# A minibinder at the edge of a UspA sheet

The target was a nucleotide-binding universal stress protein of the UspA family, from Negativicoccus succinicivorans.

Target sequence: MKSSWQRILVPTDGSENARRALHEAAQLAMKFGAELQLLTVLEDRLYAGNLIGRGAGERLYSGVVEVSRTPDAEERVDSGLPEHQMAQVREGLRREAATLPQDVPLRMFFAVGDVRETILTVADELNADLIVIGSRGLGSVKGLVLGAASQYVLQHATRPVLVVK

The starting design was a 63-residue minibinder: MNIRSLFDLDDVVLALRVPEKDAPEQAELFLDYARSVNPDGEDIEVEPIEDDGYVIARLKRRR

Backbone model:
Amino acid sequence: MKSSWQRILVPTDGSENARRALHEAAQLAMKFGAELQLLTVLEDRLYAGNLIGRGAGERLYSGVVEVSRTPDAEERVDSGLPEHQMAQVREGLRREAATLPQDVPLRMFFAVGDVRETILTVADELNADLIVIGSRGLGSVKGLVLGAASQYVLQHATRPVLVVK
Amino acid sequence: MNIRSLFDLDDVVLALRVPEKDAPEQAELFLDYARSVNPDGEDIEVEPIEDDGYVIARLKRRR
């Protein structure tokens, strides 16, 4: 079999539904020996489409920034974001990672931009084989069965998408 | 198929949407996974979707 799930992208906003999606993806990763790619997208209108730290002609983080699992191994990144905001994002990602079995291969990332488009861009950049996303959560309107980001990803992704309720 | 309608039923817990060109192999991956996490025989439903070149498979969990 040539087709397999070896790189699984899991967008998260720290919600309960996103955590269920992360844990489902962890079971998939254990089953298939895959790498989990945990992603938080920061939707900050001050930084969307134009990162302050790079000026008008070039953007530092049109792509993705990797977060170390341990703070003492972490390289400084000039993201254009305030340091306290970056620390909060990193801590949030590490908190989610701490809920996983320790033997699951995991890489953690953040990016700044429109949540919907950025999930797809990062999937391409990291060459994800599967996107696992919650049915709600990522900027969703309360009461919807399927959130706006999940709906957009389902409709526009060229890669397999697993939606977790 | 409207993806929202896939979760209108309370017992649907997972839905896989794949490009039609990859559907046979991707559906087999999904079924293999579903069987491994549901050894007691949850219903697995695969709907042939004629929605812009995609196929959807759903996993229902018996309560």

Its first strand paired with the target's last, with binder V13, A15 and R17 forming backbone hydrogen bonds to target K165, V163 and V161. Its first helix lay against target V145, L146 and L154, and its second covered target W5, L28, F32 and L162. All structures and binding outcomes here were computed, and none was measured. Mutations always refer to the binder.

## 1. I3L + L16F + E25N + V37L

Binder I3 rested on target L146 and L154, L16 on W5 and L162, and E25 on S3, while V37 grazed Q27. The mutant was expected to reduce affinity sharply. Binder F16 spread onto target L130, P160 and V161, but L3 lost L146, and N25 and L37 made only faint contact. The ring may have crowded the strand pairing, although its effect was not isolated.

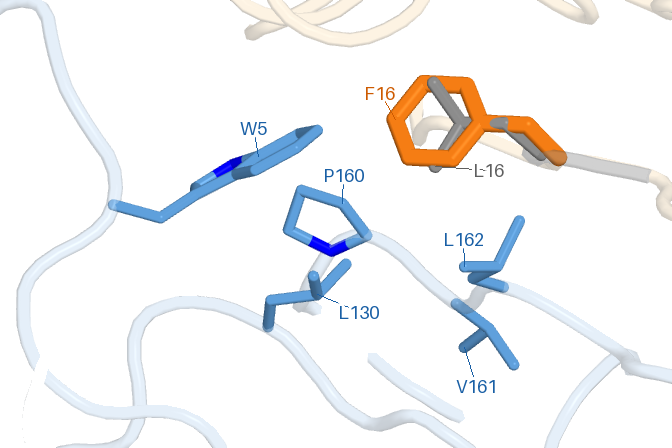
L16F beside target W5, L130 and L162, with the old side chain gray, the new one orange and target residues blue. In every panel, a dashed line is a polar contact in that particular model; only those that persist from model to model count as bonds in the text.

## 2. V13A + F30N

Binder V13 paired with target K165, and F30, in the second helix, lay on target L162. A large loss of affinity was predicted, and the complex could no longer be modelled with confidence. Alanine favors strands less than valine does, and asparagine is a poor partner for leucine, so either could have unsettled the interface.

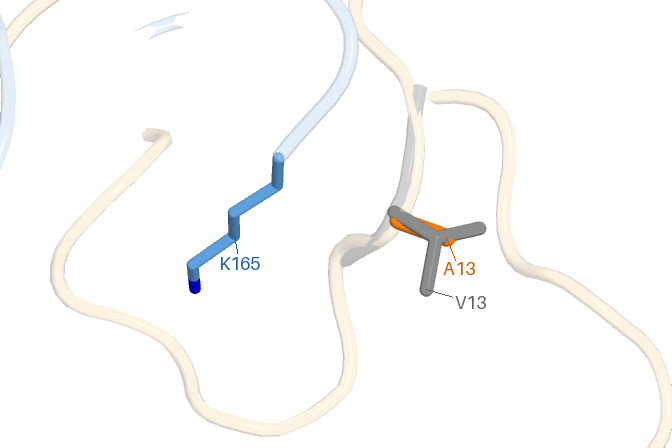
V13A near target K165.

## 3. R17F + F30L

Besides pairing with the target's strand, binder R17 lay against target L154 and hydrogen-bonded to its backbone. F30 covered target L162. Mutating both was expected to reduce affinity. Binder F17 kept the pairing and touched target L154 and V163, while L30 only skimmed W5 and L162. A phenyl ring cannot donate arginine's hydrogen bond, a plausible source of the loss.

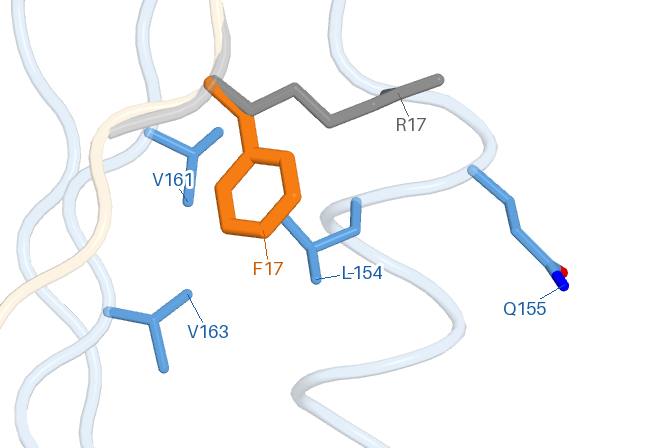
R17F with target L154, Q155, V161 and V163.

## 4. R4A + L14A + A15V + F30L

Binder R4 hydrogen-bonded to target Q151, L14 touched E24 and V164, A15 paired with V163, and F30 met L162. Predicted affinity fell. Binder A4 traded the hydrogen bond for contact with target L146, A14 and L30 made little contact, and V15 preserved the pairing. Shortening several side chains at once may have loosened the fit.

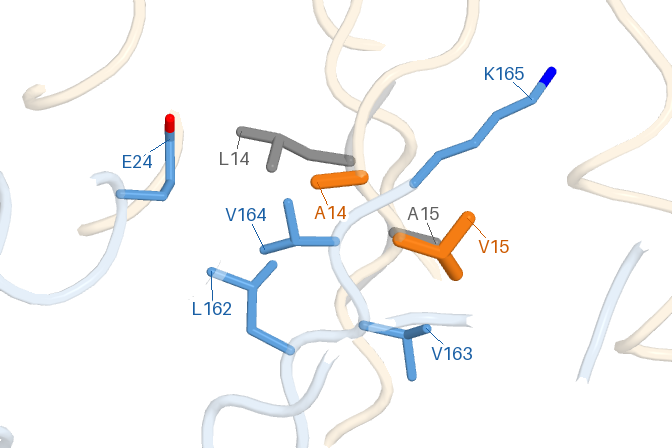
L14A and A15V near target E24 and L162 through K165.

## 5. F7Y + D10E + L14V + A15L

Binder F7 sat against target V145, V163 and K165, and the backbone of D10 bonded to K165. On the binder's strand, L14 touched target E24 and V164, and A15 paired with V163. This combination was expected to reduce affinity greatly. Binder Y7 shifted from target V145 toward S135 and L146, E10 lost steady contact, and V14 moved to L162. Binder L15 stayed paired, but Y33 lost target K31 and F32, suggesting that the disturbance spread across the interface.

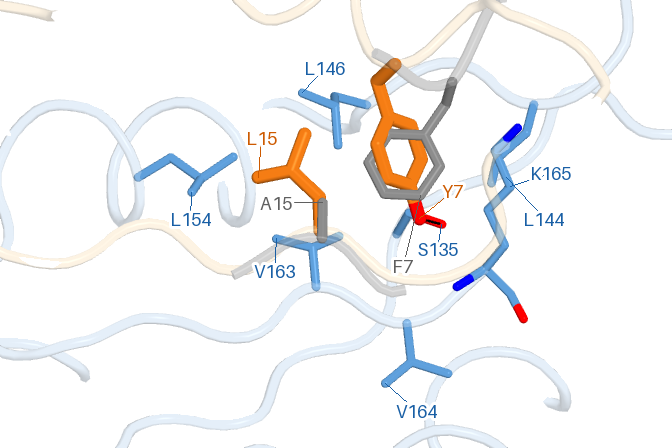
F7Y and A15L among target residues including S135, L146, V163 and K165.

## 6. R17K + L29V

Binder R17 bonded to the backbone of target L154, and L29 touched target S4, W5 and F32. The pair was expected to reduce affinity. Lysine reproduced arginine's contacts, whereas V29 no longer reached target S4. Valine, short and unfavorable in helices, seemed the likelier cause.

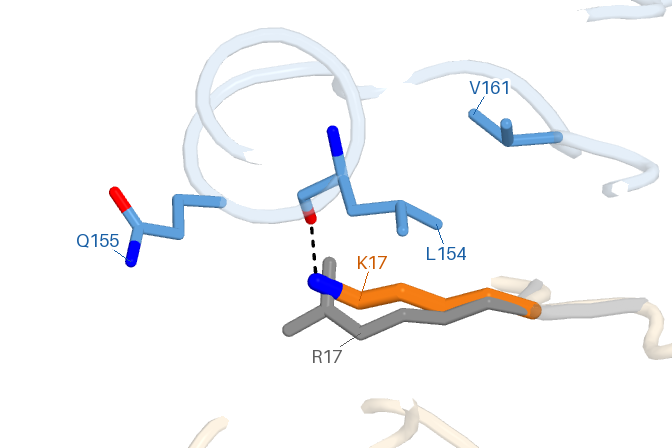
R17K with target L154, Q155 and V161.

## 7. V13K + F30L

Binder V13 met target K165 through its backbone, and F30 rested on target L162. These mutations were expected to enhance affinity, and both were carried forward. K13 kept the pairing, while L30 touched the target only lightly. Elsewhere, binder R17 gained a hydrogen bond to the backbone of target A157, and Y54 reached T158. A small change in seating may have helped, but the local contacts did not explain the gain.

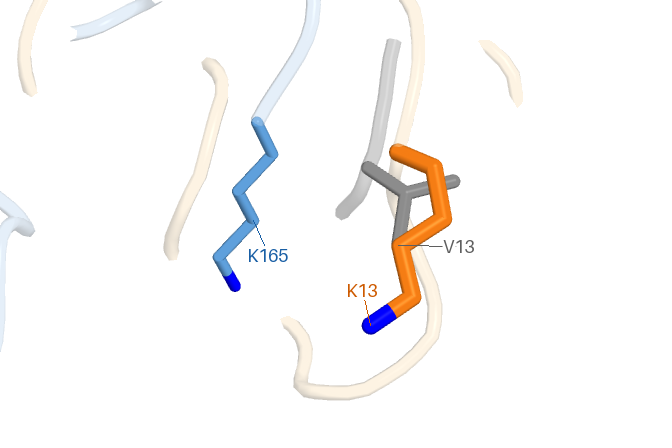
V13K next to target K165.

## 8. I3F + L29M

In the best design so far, binder I3 touched target L146, Q151 and L154, and L29 touched W5 and F32. The mutant was expected to enhance affinity, so both mutations were kept. Binder F3 lay on target L154 and Q155, and M29 retained leucine's partners. Binder K13, P19 and E25 also gained contacts. A broad ring on the target's helix and a flexible chain between its aromatics may have fitted more closely.

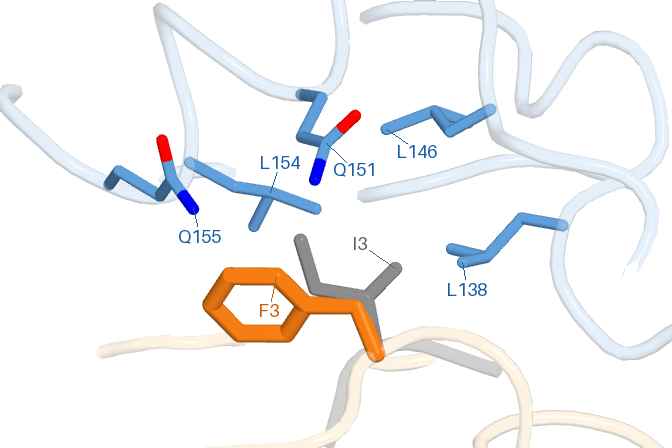
I3F near target L146, Q151, L154 and Q155.

## 9. A15V + P24E

Binder A15 paired with target V163, whereas P24, in the second helix, had no steady target contact. Expected affinity dropped steeply. V15 stayed paired and E24 remained away from the target, but binder K13, L14 and Q26 lost packing. Removing the proline may have altered the binder's own shape; the contacts offered no clear explanation.

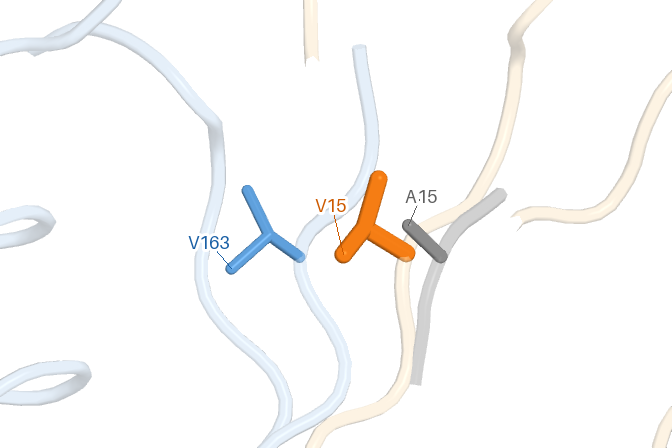
A15V opposite target V163.

## 10. L16F + Y33F

Binder L16 touched target W5 and L162. Binder Y33 hydrogen-bonded to target E24 and lay along Q27, L28, K31 and F32. The two mutations were expected to reduce affinity substantially. Lacking the hydroxyl, F33 lost the hydrogen bond along with its packing on target E24 and F32, and F16 lost W5. Both probably mattered, since L16F had now appeared in two poorly faring mutants.

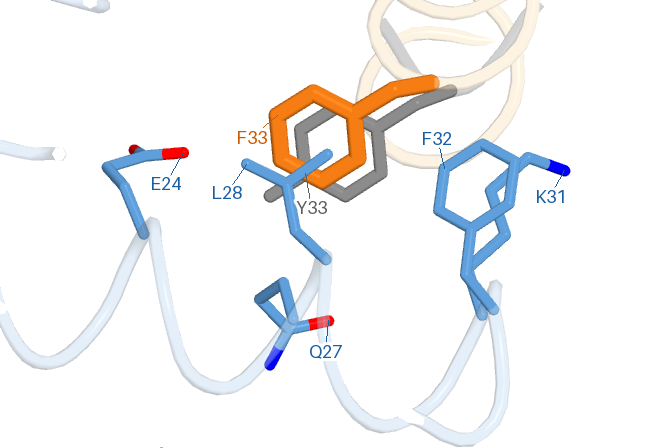
Y33F against target E24, Q27, L28, K31 and F32.

## 11. F3W + L14I

Binder F3 covered target L154 and Q155, and L14 touched E24, L162 and V164. Predicted affinity was essentially unchanged, and the best design so far stood. Binder I14 kept leucine's partners, and W3 held target L154 but lost Q155. Both positions apparently tolerated a chemically similar replacement.

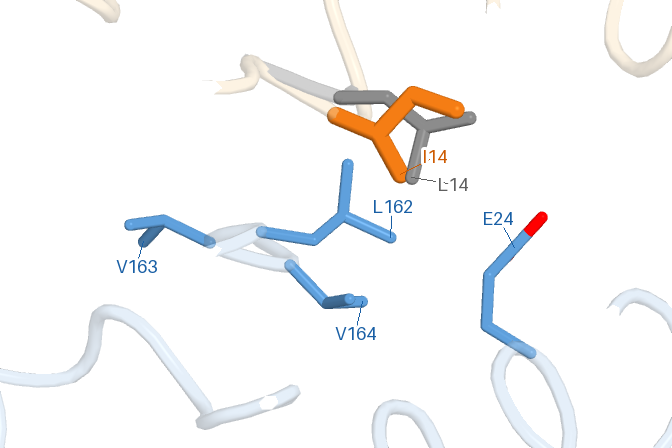
L14I with target E24, L162, V163 and V164.

## 12. R4F + L16V + R17I + M29Y

Binder R4 by then only brushed target L144 and V145. Binder L16 touched target W5 and L162, R17 bonded to the backbone of L154, and M29 met W5 and F32. The set was expected to reduce affinity markedly. Binder F4 gained target L146, Q151 and Q155, and Y29 hydrogen-bonded to S4. However, Y29 left target F32, V16 lost W5, and I17 could not bond to L154. The lost contacts evidently outweighed the new ones.

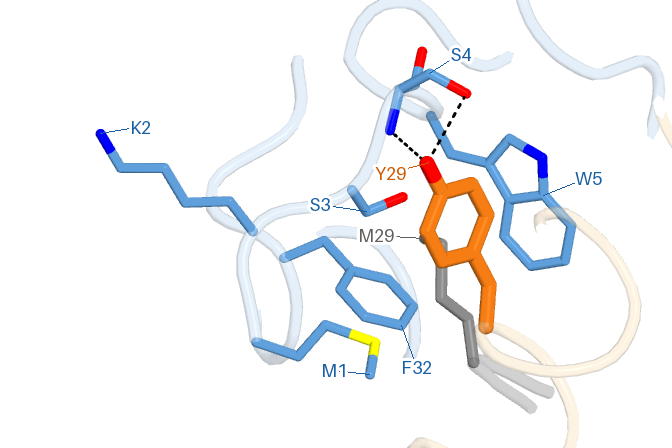
M29Y near target S3, S4, W5 and F32.

## 13. F3T + K13Y + M29F + Y54M

Binder F3 lay on target L154 and Q155, K13 on K165, M29 on W5 and F32, and Y54 on T158. The prediction was for much lower affinity. Binder T3 moved to target S135 and S150, Y13 kept only the backbone pairing, and M54 barely reached A157. Like tyrosine before it, F29 turned from target F32 toward S3 and S4, suggesting that a ring fitted poorly there.

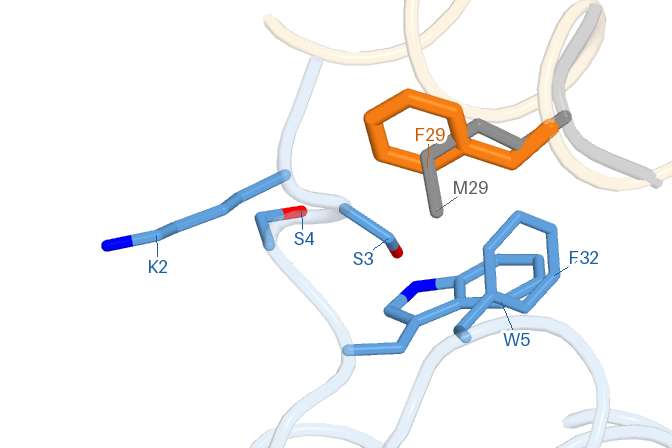
M29F beside target S3, S4, W5 and F32.

## 14. L14S + A15V + D43E + R58V

Binder L14 touched target E24, L162 and V164, and A15 paired with V163. Neither D43, in a loop, nor R58, in the third strand, had steady target contact. Together the mutations were expected to enhance affinity, and all four were carried forward. S14 made little contact, V15 stayed paired, and E43 and V58 remained outside the interface. Binder F7, however, gained target S135, V145 and L146. The valines may have steadied the binder's sheet and helped seat F7, though A15V had also appeared in mutants that fared worse.

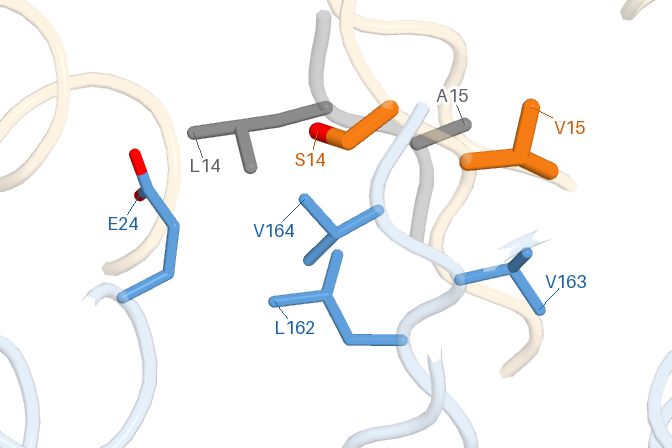
L14S and A15V with target E24, L162, V163 and V164.

## 15. L16M + R17K

Binder L16 rested on target W5 and L162, and R17 bonded to the backbones of L154 and A157. Affinity was expected to stay about level, and neither mutation was adopted. Binder M16 kept both partners, and K17 kept the hydrogen bonds and added one to the backbone of target Q155. Each apparently preserved the chemistry its site needed.

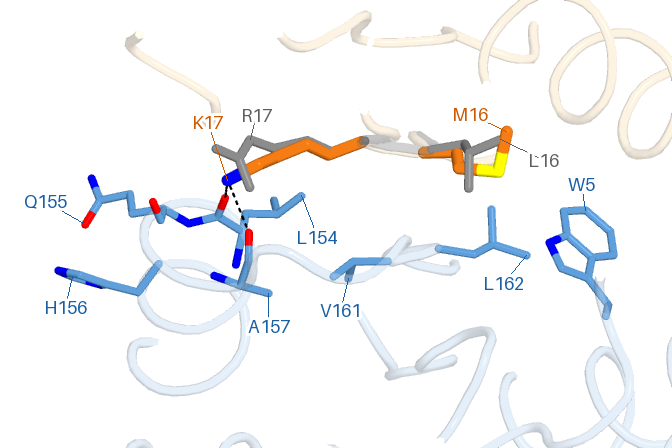
R17K and L16M with target residues including W5, L154, Q155, A157 and L162.

## 16. F3Y + R4E + V15I + R17D

Binder F3 covered target L154 and Q155, R4 hydrogen-bonded to Q151, V15 paired with V163, and R17 bonded to L154 and A157. This mutant was expected to reduce affinity severely. Binder I15 stayed paired, but Y3 lost target Q155, and both acidic replacements gave up the arginines' side-chain hydrogen bonds. Backbone carbonyls at the end of a helix favor a positive donor, so aspartate was probably ill suited to position 17.

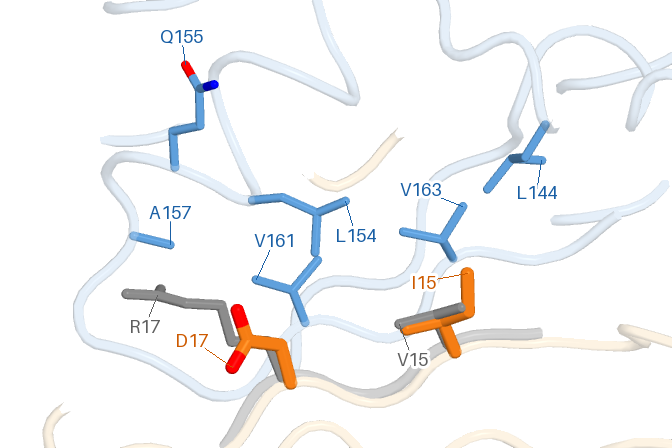
R17D and V15I near target L154, Q155, A157, V161 and V163.

## The best design and what the target favored

Mutant 14 was the best overall. It carried I3F + V13K + L14S + A15V + L29M + F30L + D43E + R58V, had a confidently modelled interface, and was expected to enhance affinity greatly over the start.

Final sequence: MNFRSLFDLDDVKSVLRVPEKDAPEQAEMLLDYARSVNPDGEEIEVEPIEDDGYVIAVLKRRR

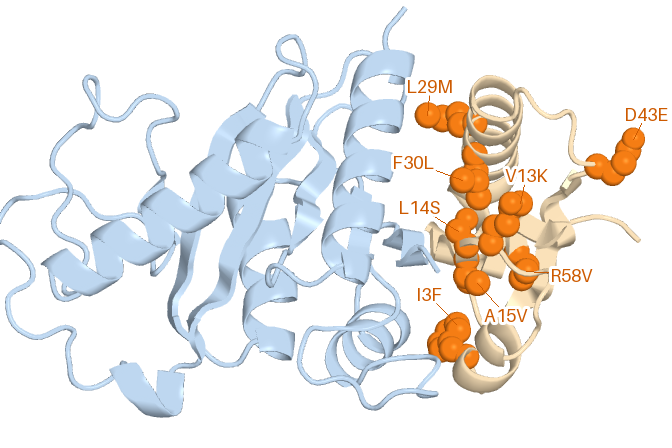
The final complex, with the target pale blue, the binder pale orange and side chains that differ from the start as orange spheres.

The predictions favored a strand paired through binder positions 13, 15 and 17 with target K165, V163 and V161, flanked by hydrophobic packing. Position 17 suited arginine or lysine, which could bond to the target's backbone around L154. Position 16 suited leucine or methionine against target W5 and L162, while position 14 did not need a large side chain.

In the first helix, the predictions favored phenylalanine or tryptophan at position 3 over target L154, and phenylalanine at 7 between target V145, L146 and V163. In the second, they favored methionine at 29 against target W5 and F32, a hydrophobic residue at 30 over target L162, and tyrosine at 33 bonded to target E24.

Because mutations were always combined, the cautions remained inferences. The predictions argued against phenylalanine or valine at 16, a residue unable to donate a side-chain hydrogen bond at 17, a ring or valine at 29, asparagine at 30, and removing the hydroxyl of Y33.